The target was dihydropteroate synthase from Nonomuraea, possibly a single domain of it.

Target sequence: MSPALVTPGAPWEPDWVQAHTPSEAARLSAEGRTALVRLPGQLDAALAAASVFRWHGATIFVTEHTDQVGLAVEMTDCLAGRRPPALTRRGLA

Starting nanobody, numbered sequentially along the chain: QVQLVESGGALVQPGGSLRLSCAASGFLSSAKVARWYRQAPGKEREWVAGMNVVSGIISYEDSVKGRFTISRDDARNTVYLQMNSLKPEDTAVYYCNVDTYGSYWGQGTQVTVSS

Modelled complex:
Amino acid sequence: MSPALVTPGAPWEPDWVQAHTPSEAARLSAEGRTALVRLPGQLDAALAAASVFRWHGATIFVTEHTDQVGLAVEMTDCLAGRRPPALTRRGLA
Amino acid sequence: QVQLVESGGALVQPGGSLRLSCAASGFLSSAKVARWYRQAPGKEREWVAGMNVVSGIISYEDSVKGRFTISRDDARNTVYLQMNSLKPEDTAVYYCNVDTYGSYWGQGTQVTVSS
């Protein structure tokens, strides 16, 4: 499943399972389940958590910072080899 | 694009062993999660085993734990499922699933455990 950003208060799909640690996200990912993480409200903390959780396989990110977290997730996927680094579709324009 | 082809399914007696292979036609080394599912006749597809290569986490469904081992060989671009101590209830079509930038599935290989 491709990663998705949702705002706080948006309804969750029934099959989304919250991960509270990066290890929980990795296990849920290995089990083919959809791992969700609630990011901290402060931007710096949200970016750090998003990168760590995405590295371990989280796919749903609950945050108000959808644009900035979206870029951090995309960068993490490039570094992890989940996404080819070819096209600078969003970041370098 | 990644194409996956499972192989190694066969007819085997209870207590026997099989090794399933899932060969990728793309960059398996970019795959960070690999999984095996199975579907018995008249049943929904169920998850069997998975590995998150990035974190080193490996997980198994309870009924196969201790009998099945998932592994990966990047040089051969292949994911494996070693199945030991096979039981009639393991009879199913086995599918591999690989996450890269996208989720990819093979067409399945039949495993039959019968006297």

All structures and outcomes described here were computed, and none was measured in an experiment.

## Trial 1: positions 31, 32 and 54

With A31V, K32S and V54N, predicted affinity rose, and this design became the reference, the running best used for comparison. In CDR1, Lys32 had hydrogen-bonded to the backbone of target Ala80, whereas the shorter Ser32 lay against target Arg82. Removing a positive charge near that arginine may have helped, though the edits were not separated. In CDR2, Asn54 rested on target Trp55 as valine had, while position 31 made no lasting contact in either form.

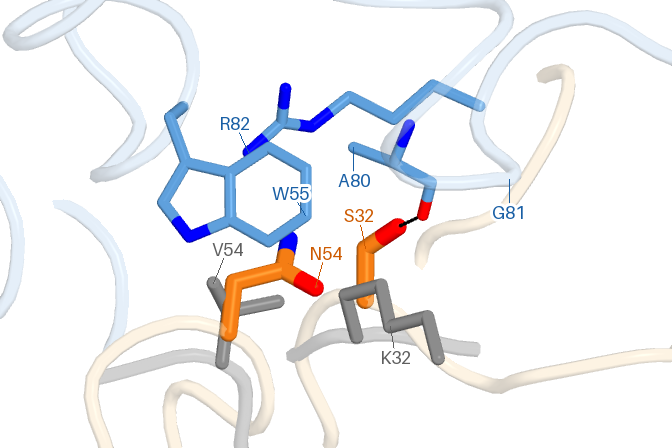
V54N and K32S near target Trp55, Ala80 and Arg82, with old side chains in gray, new ones in orange and target residues in blue. Dashes in these pictures mark polar contacts in a single prediction; only those that persist from model to model count as bonds in the text.

## Trial 2: positions 35, 55 and 101

R35H, S55P and Y101R were predicted to be severely damaging, and the variant could not be placed reliably on the target. In the reference, binder Arg35 hydrogen-bonded to the backbone of target Ser29, binder Ser55 touched target His56, and Tyr101 in CDR3 lay along target Arg82, Arg83 and Pro84. Histidine lacks arginine's reach, proline constrains a loop, and Arg101 would bring positive charge toward the target's arginines. Any of these could have contributed.

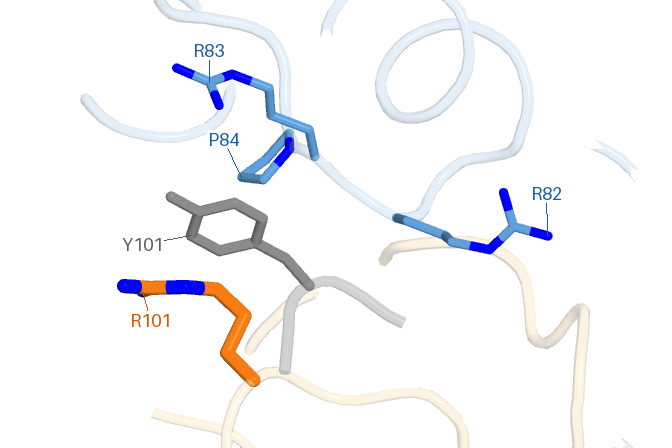
Y101R laid onto the earlier design's pose, beside target Arg82, Arg83 and Pro84.

## Trial 3: positions 54 and 55

Computed binding went down sharply with N54W and S55H. Binder Trp54 still met target Trp55, and binder His55 hydrogen-bonded to target His56 while reaching Ser23 and Ala26. However, the nanobody shifted: despite new contacts elsewhere, its Ser32 and Tyr101 no longer rested against target Arg82, and framework Trp47 lost its packing with target Ala30. The added bulk in CDR2 probably forced a poorer overall fit.

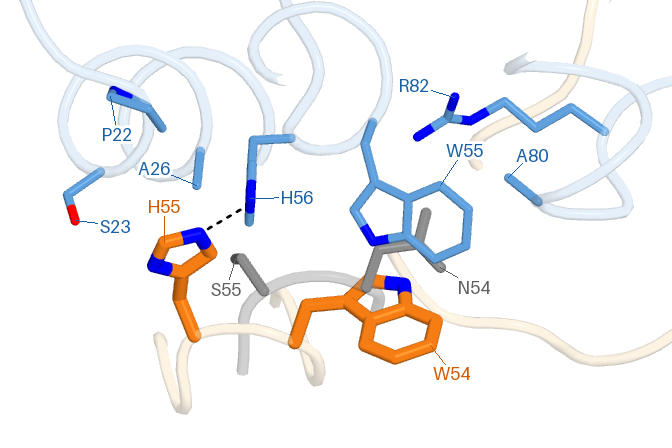
S55H and N54W with target Ser23, Ala26, Trp55 and His56.

## Trial 4: positions 55 and 102

S55A and G102D were expected to enhance affinity, and both were carried into the new reference. Binder Ala55 kept the contact with target His56, suggesting that the serine hydroxyl was dispensable. Asp102 had no stable partner, although its charge may have suited the nearby target arginines. Elsewhere, binder Ser29 and Asn54 gained hydrogen bonds to the backbone and side chain of target Arg82, respectively, and Tyr101 exchanged target Pro84 for Pro3. Neither edit could be credited alone.

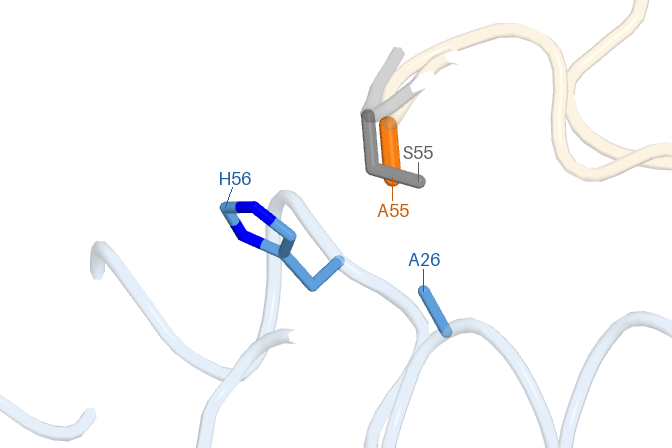
S55A beside target Ala26 and His56.

## Trial 5: positions 29 and 54

Predicted affinity fell with S29D and N54W. The binder's Ser29 had hydrogen-bonded to the backbone of target Arg82, but aspartate, whose charged side chain cannot donate such a bond, made no persistent contact. Trp54 spread across target Trp55 and Ala80 while giving up asparagine's hydrogen bonds to Trp55 and Arg82. Binder Ser30 also lost its backbone bond to target Gly81. The extra nonpolar contact apparently did not repay these polar losses.

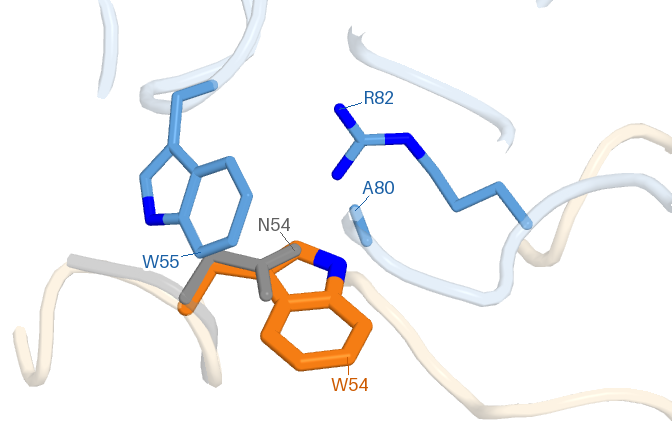
N54W among target Trp55, Ala80 and Arg82.

## Trial 6: positions 35, 52 and 59

R35K, N52S and S59N were expected to reduce affinity greatly. Lys35 touched target Gly32 but lost arginine's bond to the target Ser29 backbone and its contact with Ala30, so positive charge alone seemed insufficient. Ser52 lacked asparagine's bond to the backbone of target His56 and only grazed Ala26 and Ala30. Asn59 preserved the hydrogen bond to target Glu31, but CDR1 lost contacts with target Gly81 and Arg82.

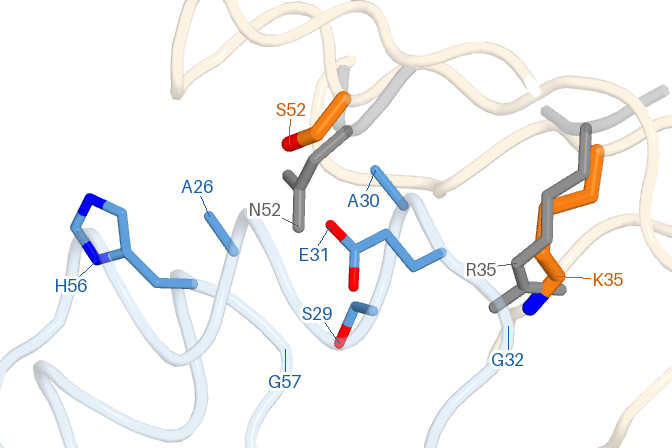
R35K and N52S with target Ala26, Ser29, Ala30, Gly32 and His56.

## Trial 7: positions 50 and 52

Combining G50F with N52K sent computed binding far down and left no dependable model of the complex. Binder Gly50 had just brushed target Ala30, on a helix where a phenyl ring may have found no room. Lys52 replaced the compact amide that lay against target Ala26 and bonded to the His56 backbone. Crowding at either position was plausible.

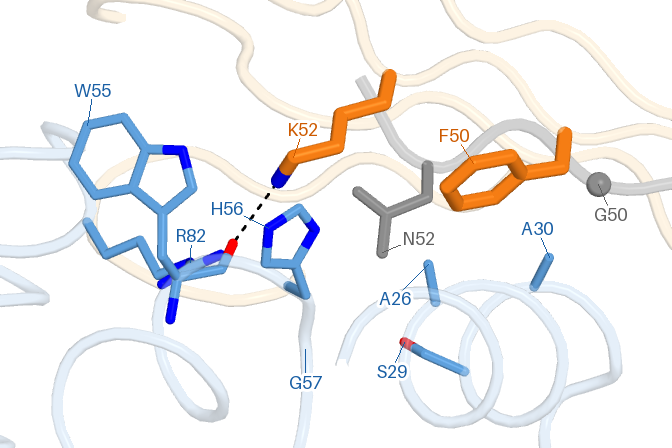
N52K and G50F near target Ala26, Ser29, Ala30 and His56.

## Trial 8: positions 33, 52 and 59

V33Q, N52S and S59Y together lowered predicted affinity. Gln33 kept valine's contact with target Ser29 and added hydrogen bonds to that residue and the Ala30 backbone. Against this, Ser52 again lacked the bond to target His56, and Tyr59 leaned on target Arg27 in place of serine's bond to Glu31. The lost bonds may have mattered more than the new ones.

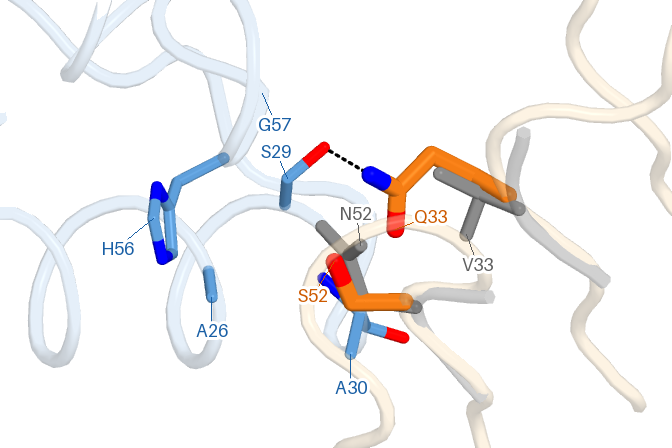
N52S and V33Q with target Ala26, Ser29, Ala30 and His56.

## Trial 9: positions 32, 50 and 101

S32G, G50H and Y101I were predicted to be highly damaging, and the binding orientation became uncertain. Gly32 removed the side chain that had met target Arg82, while His50 introduced a ring near target Ala30. In the reference, Tyr101 touched target Pro3, Asp77 and Arg83 and shared a backbone hydrogen bond with Arg82. A short, branched isoleucine would probably cover less of that surface than the flat aromatic ring.

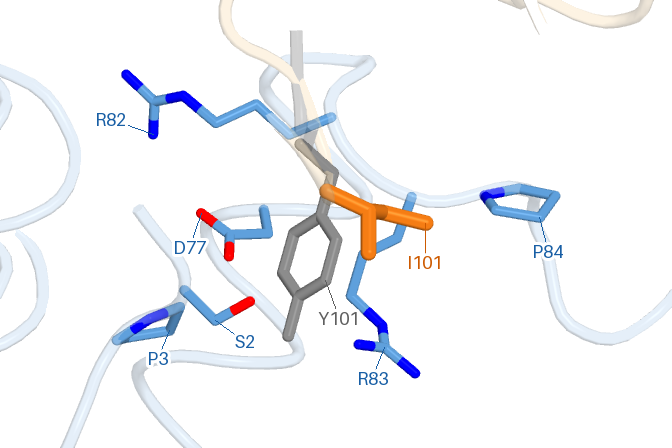
Y101I among target Pro3, Asp77, Arg82 and Arg83.

## Trial 10: positions 30 and 99

Predicted affinity fell steeply with S30K and D99G. Binder Ser30 had sat against target Gly81, joined to it backbone to backbone, whereas Lys30 only skimmed Ala80 and Gly81. Gly99 lost aspartate's faint contact with target Met1, and binder Ser29, Ser32 and Asn54 all lost contacts with target Arg82. Both edits made the binder more positive, which may have been unfavorable near this arginine-rich loop.

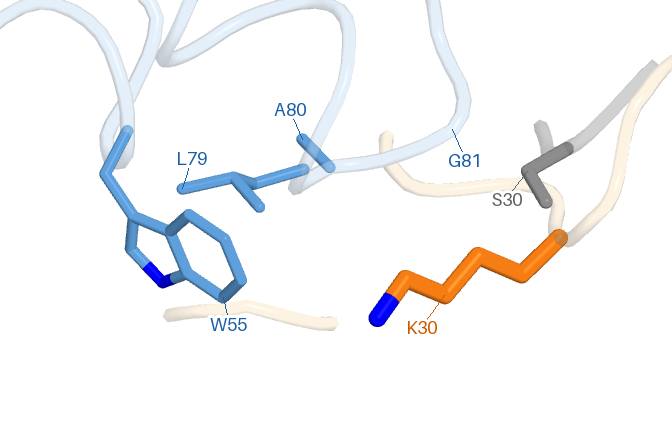
S30K beside target Trp55, Ala80 and Gly81.

## Trial 11: positions 35 and 101

The pair R35L and Y101T was expected to reduce affinity drastically, and no trustworthy binding arrangement emerged. Leucine could not supply Arg35's side-chain hydrogen bond to the target Ser29 backbone, and threonine offered far less surface than Tyr101 to target Pro3, Asp77 and Arg83. Weakening separate parts of the interface at once was a likely cause.

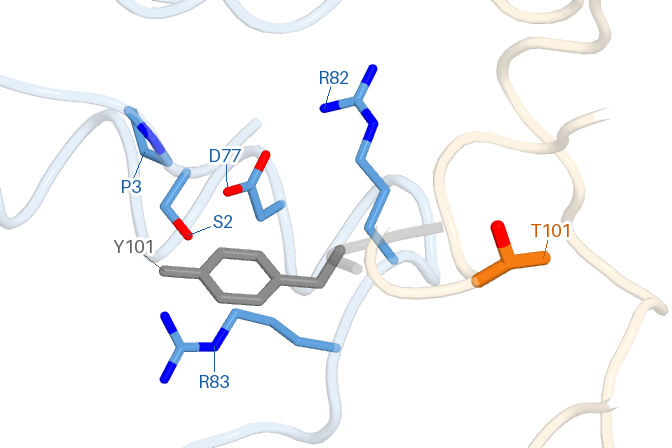
Y101T laid onto the earlier design's pose, near target Pro3, Asp77, Arg82 and Arg83.

## Trial 12: positions 30, 35 and 59

Computed binding went down with S30Y, R35L and S59Y. Leu35 still touched target Ala30 and Gly32 but lacked the bond to Ser29. Tyr30 stayed against target Gly81 and Tyr59 lay over target Arg27 and Glu31, both without serine's hydrogen bonds. Contacts around target Arg82 were rearranged, and binder Asn52 gained a bond to target Ser29. Since Leu35 allowed a defined complex here, R35L alone probably did not explain the collapse in trial 11.

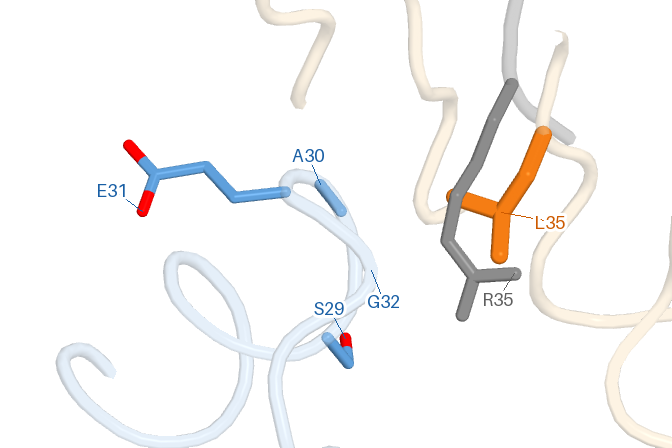
R35L with target Ser29, Ala30, Glu31 and Gly32.

## Trial 13: positions 32 and 59

S32E with S59N was predicted to be damaging. Binder Glu32 formed salt bridges with target Arg54 and Arg82, and Asn59 retained the bond to target Glu31. Meanwhile, binder Asn54 lost its bond to target Arg82, and Arg35 lost contact with target Ala30. Glutamate may have competed for Arg82 or paid heavily for shedding water, but the contacts did not fully explain the decline.

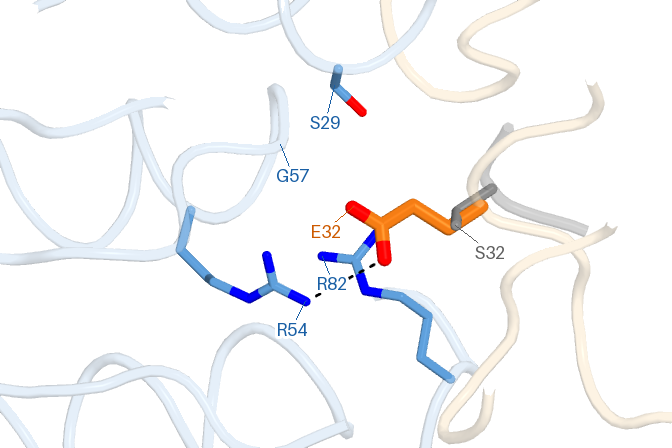
S32E near target Arg54 and Arg82.

## Trial 14: positions 29, 35 and 52

With S29E, R35H and N52D, predicted affinity fell a long way, and the nanobody had no well-defined position on the target. Each edit replaced a side chain that had hydrogen-bonded to target backbone: binder Ser29 to Arg82, Arg35 to Ser29, and Asn52 to His56. Carboxylates cannot donate to backbone carbonyls and histidine is shorter than arginine, so those bonds were probably hard to keep.

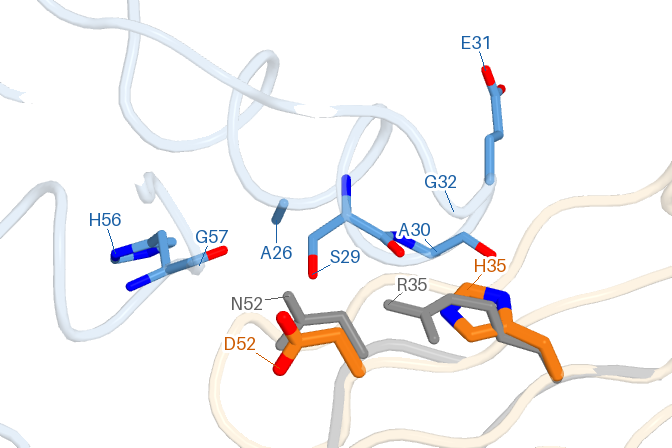
N52D and R35H laid onto the earlier design's pose, near target Ala26, Ser29, Ala30 and His56.

## Trial 15: positions 50 and 54

G50Y and N54Q brought a large drop in computed binding, with no credible placement of the binder. Glutamine kept the amide through which Asn54 had bonded to target Arg82, but set it farther from the backbone. Tyr50 seemed the likelier cause, since phenylalanine and histidine at this position near target Ala30 had accompanied the same result, though none was tested alone.

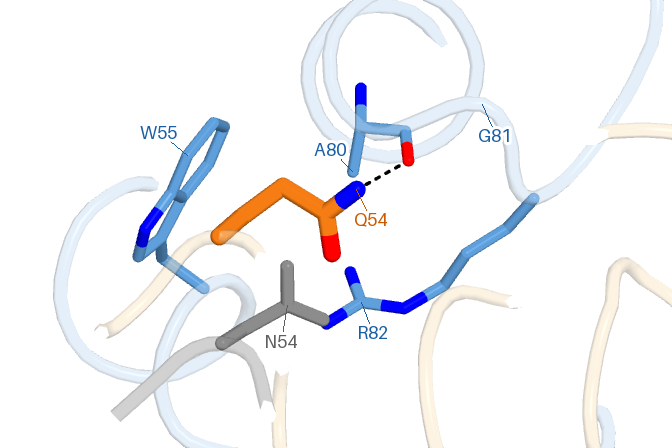
N54Q beside target Trp55, Ala80 and Arg82.

## Trial 16: positions 32 and 35

S32R and R35I were expected to reduce affinity substantially. Arg32 bonded to the backbone of target Ala80, like the original lysine, instead of resting on Arg82. Ile35 made only glancing contact with target Ser29, Ala30 and Gly32. Despite some new contacts elsewhere, binder Ser29 and Ser30 lost their bonds to target Arg82 and Gly81, suggesting that the long, positive side chain had unsettled CDR1.

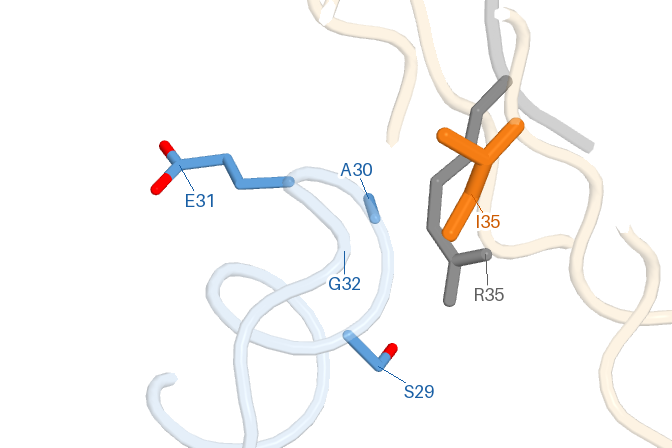
R35I near target Ser29, Ala30 and Gly32.

## Trial 17: positions 59 and 100

S59D and T100N were predicted to be advantageous, and this design became the reference. Asp59 traded serine's bond to target Glu31 for a salt bridge with target Arg27, although it sat near Glu31's like charge. Where Thr100 had scarcely reached target Arg82, Asn100 lay against it and formed a backbone bond with target Met1. Binder Asp99 also bonded to Met1, and Ser32 to Arg82. Binder Ser29 lost its bond, while Ser30 now reached target Gly81 through its side chain. Either edit could have driven the gain.

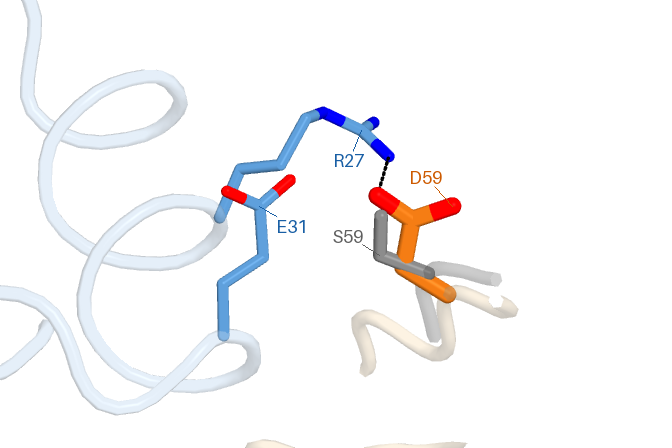
S59D with target Arg27 and Glu31.

## Trial 18: positions 54 and 59

N54R and D59G were predicted to be tolerated, leaving affinity about level and the reference unchanged. Binder Arg54 kept the backbone bond and contact with target Trp55, and added contact with Ala80 and a hydrogen bond to its backbone. Gly59 gave up the salt bridge to target Arg27 but also removed the charge near Glu31. The effects may have cancelled, or each may have been small.

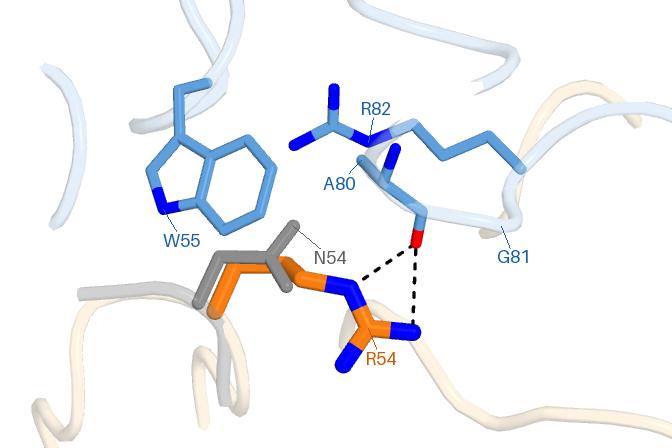
N54R among target Trp55, Ala80 and Arg82.

## What the predictions favor

The best design came from trial 17 and carried A31V, K32S, V54N, S55A, S59D, T100N and G102D. Its predicted binding was far stronger than that of the starting nanobody, and its interface was modelled with confidence.

Final sequence: QVQLVESGGALVQPGGSLRLSCAASGFLSSVSVARWYRQAPGKEREWVAGMNVNAGIIDYEDSVKGRFTISRDDARNTVYLQMNSLKPEDTAVYYCNVDNYDSYWGQGTQVTVSS

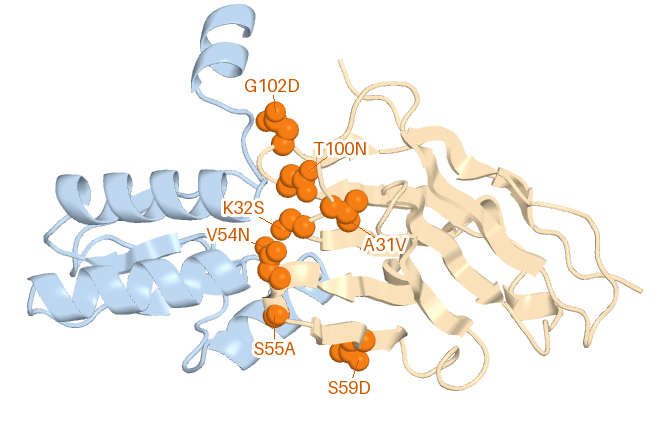
The whole final complex, with the target in pale blue, the binder in pale orange and side chains that differ from the start as orange spheres.

Because edits always came in groups, preferences at single positions remained inferences. Along the target helix spanning Ala26 to Glu31, the predictions favored binder Arg35 and framework Trp47 for hydrogen bonds to the backbone, nonpolar Ile57 against Ala26 and Arg27, and glycine at position 50. Aspartate at 59 could pair with target Arg27, though it did not appear essential. Around target Trp55 and His56, they favored the Asn52 amide, a small alanine at 55, and asparagine at 54, where arginine was also accommodated.

At the target's Gly81 to Arg83 loop, small polar serines at binder positions 30 and 32 fared best. In CDR3, Asp99 and Asn100 engaged target Met1, and aromatic Tyr101 linked the target's N-terminus to Arg82 and Arg83.

The predictions argued against replacing binder Arg35, Asn52 or Tyr101, and against rings at 50, tryptophan at 54, histidine or proline at 55, acids at 29, and long or charged side chains at 30 and 32. Overall, they favored keeping hydrogen bonds to the target's backbone over adding bulk or salt bridges that disturbed neighboring contacts.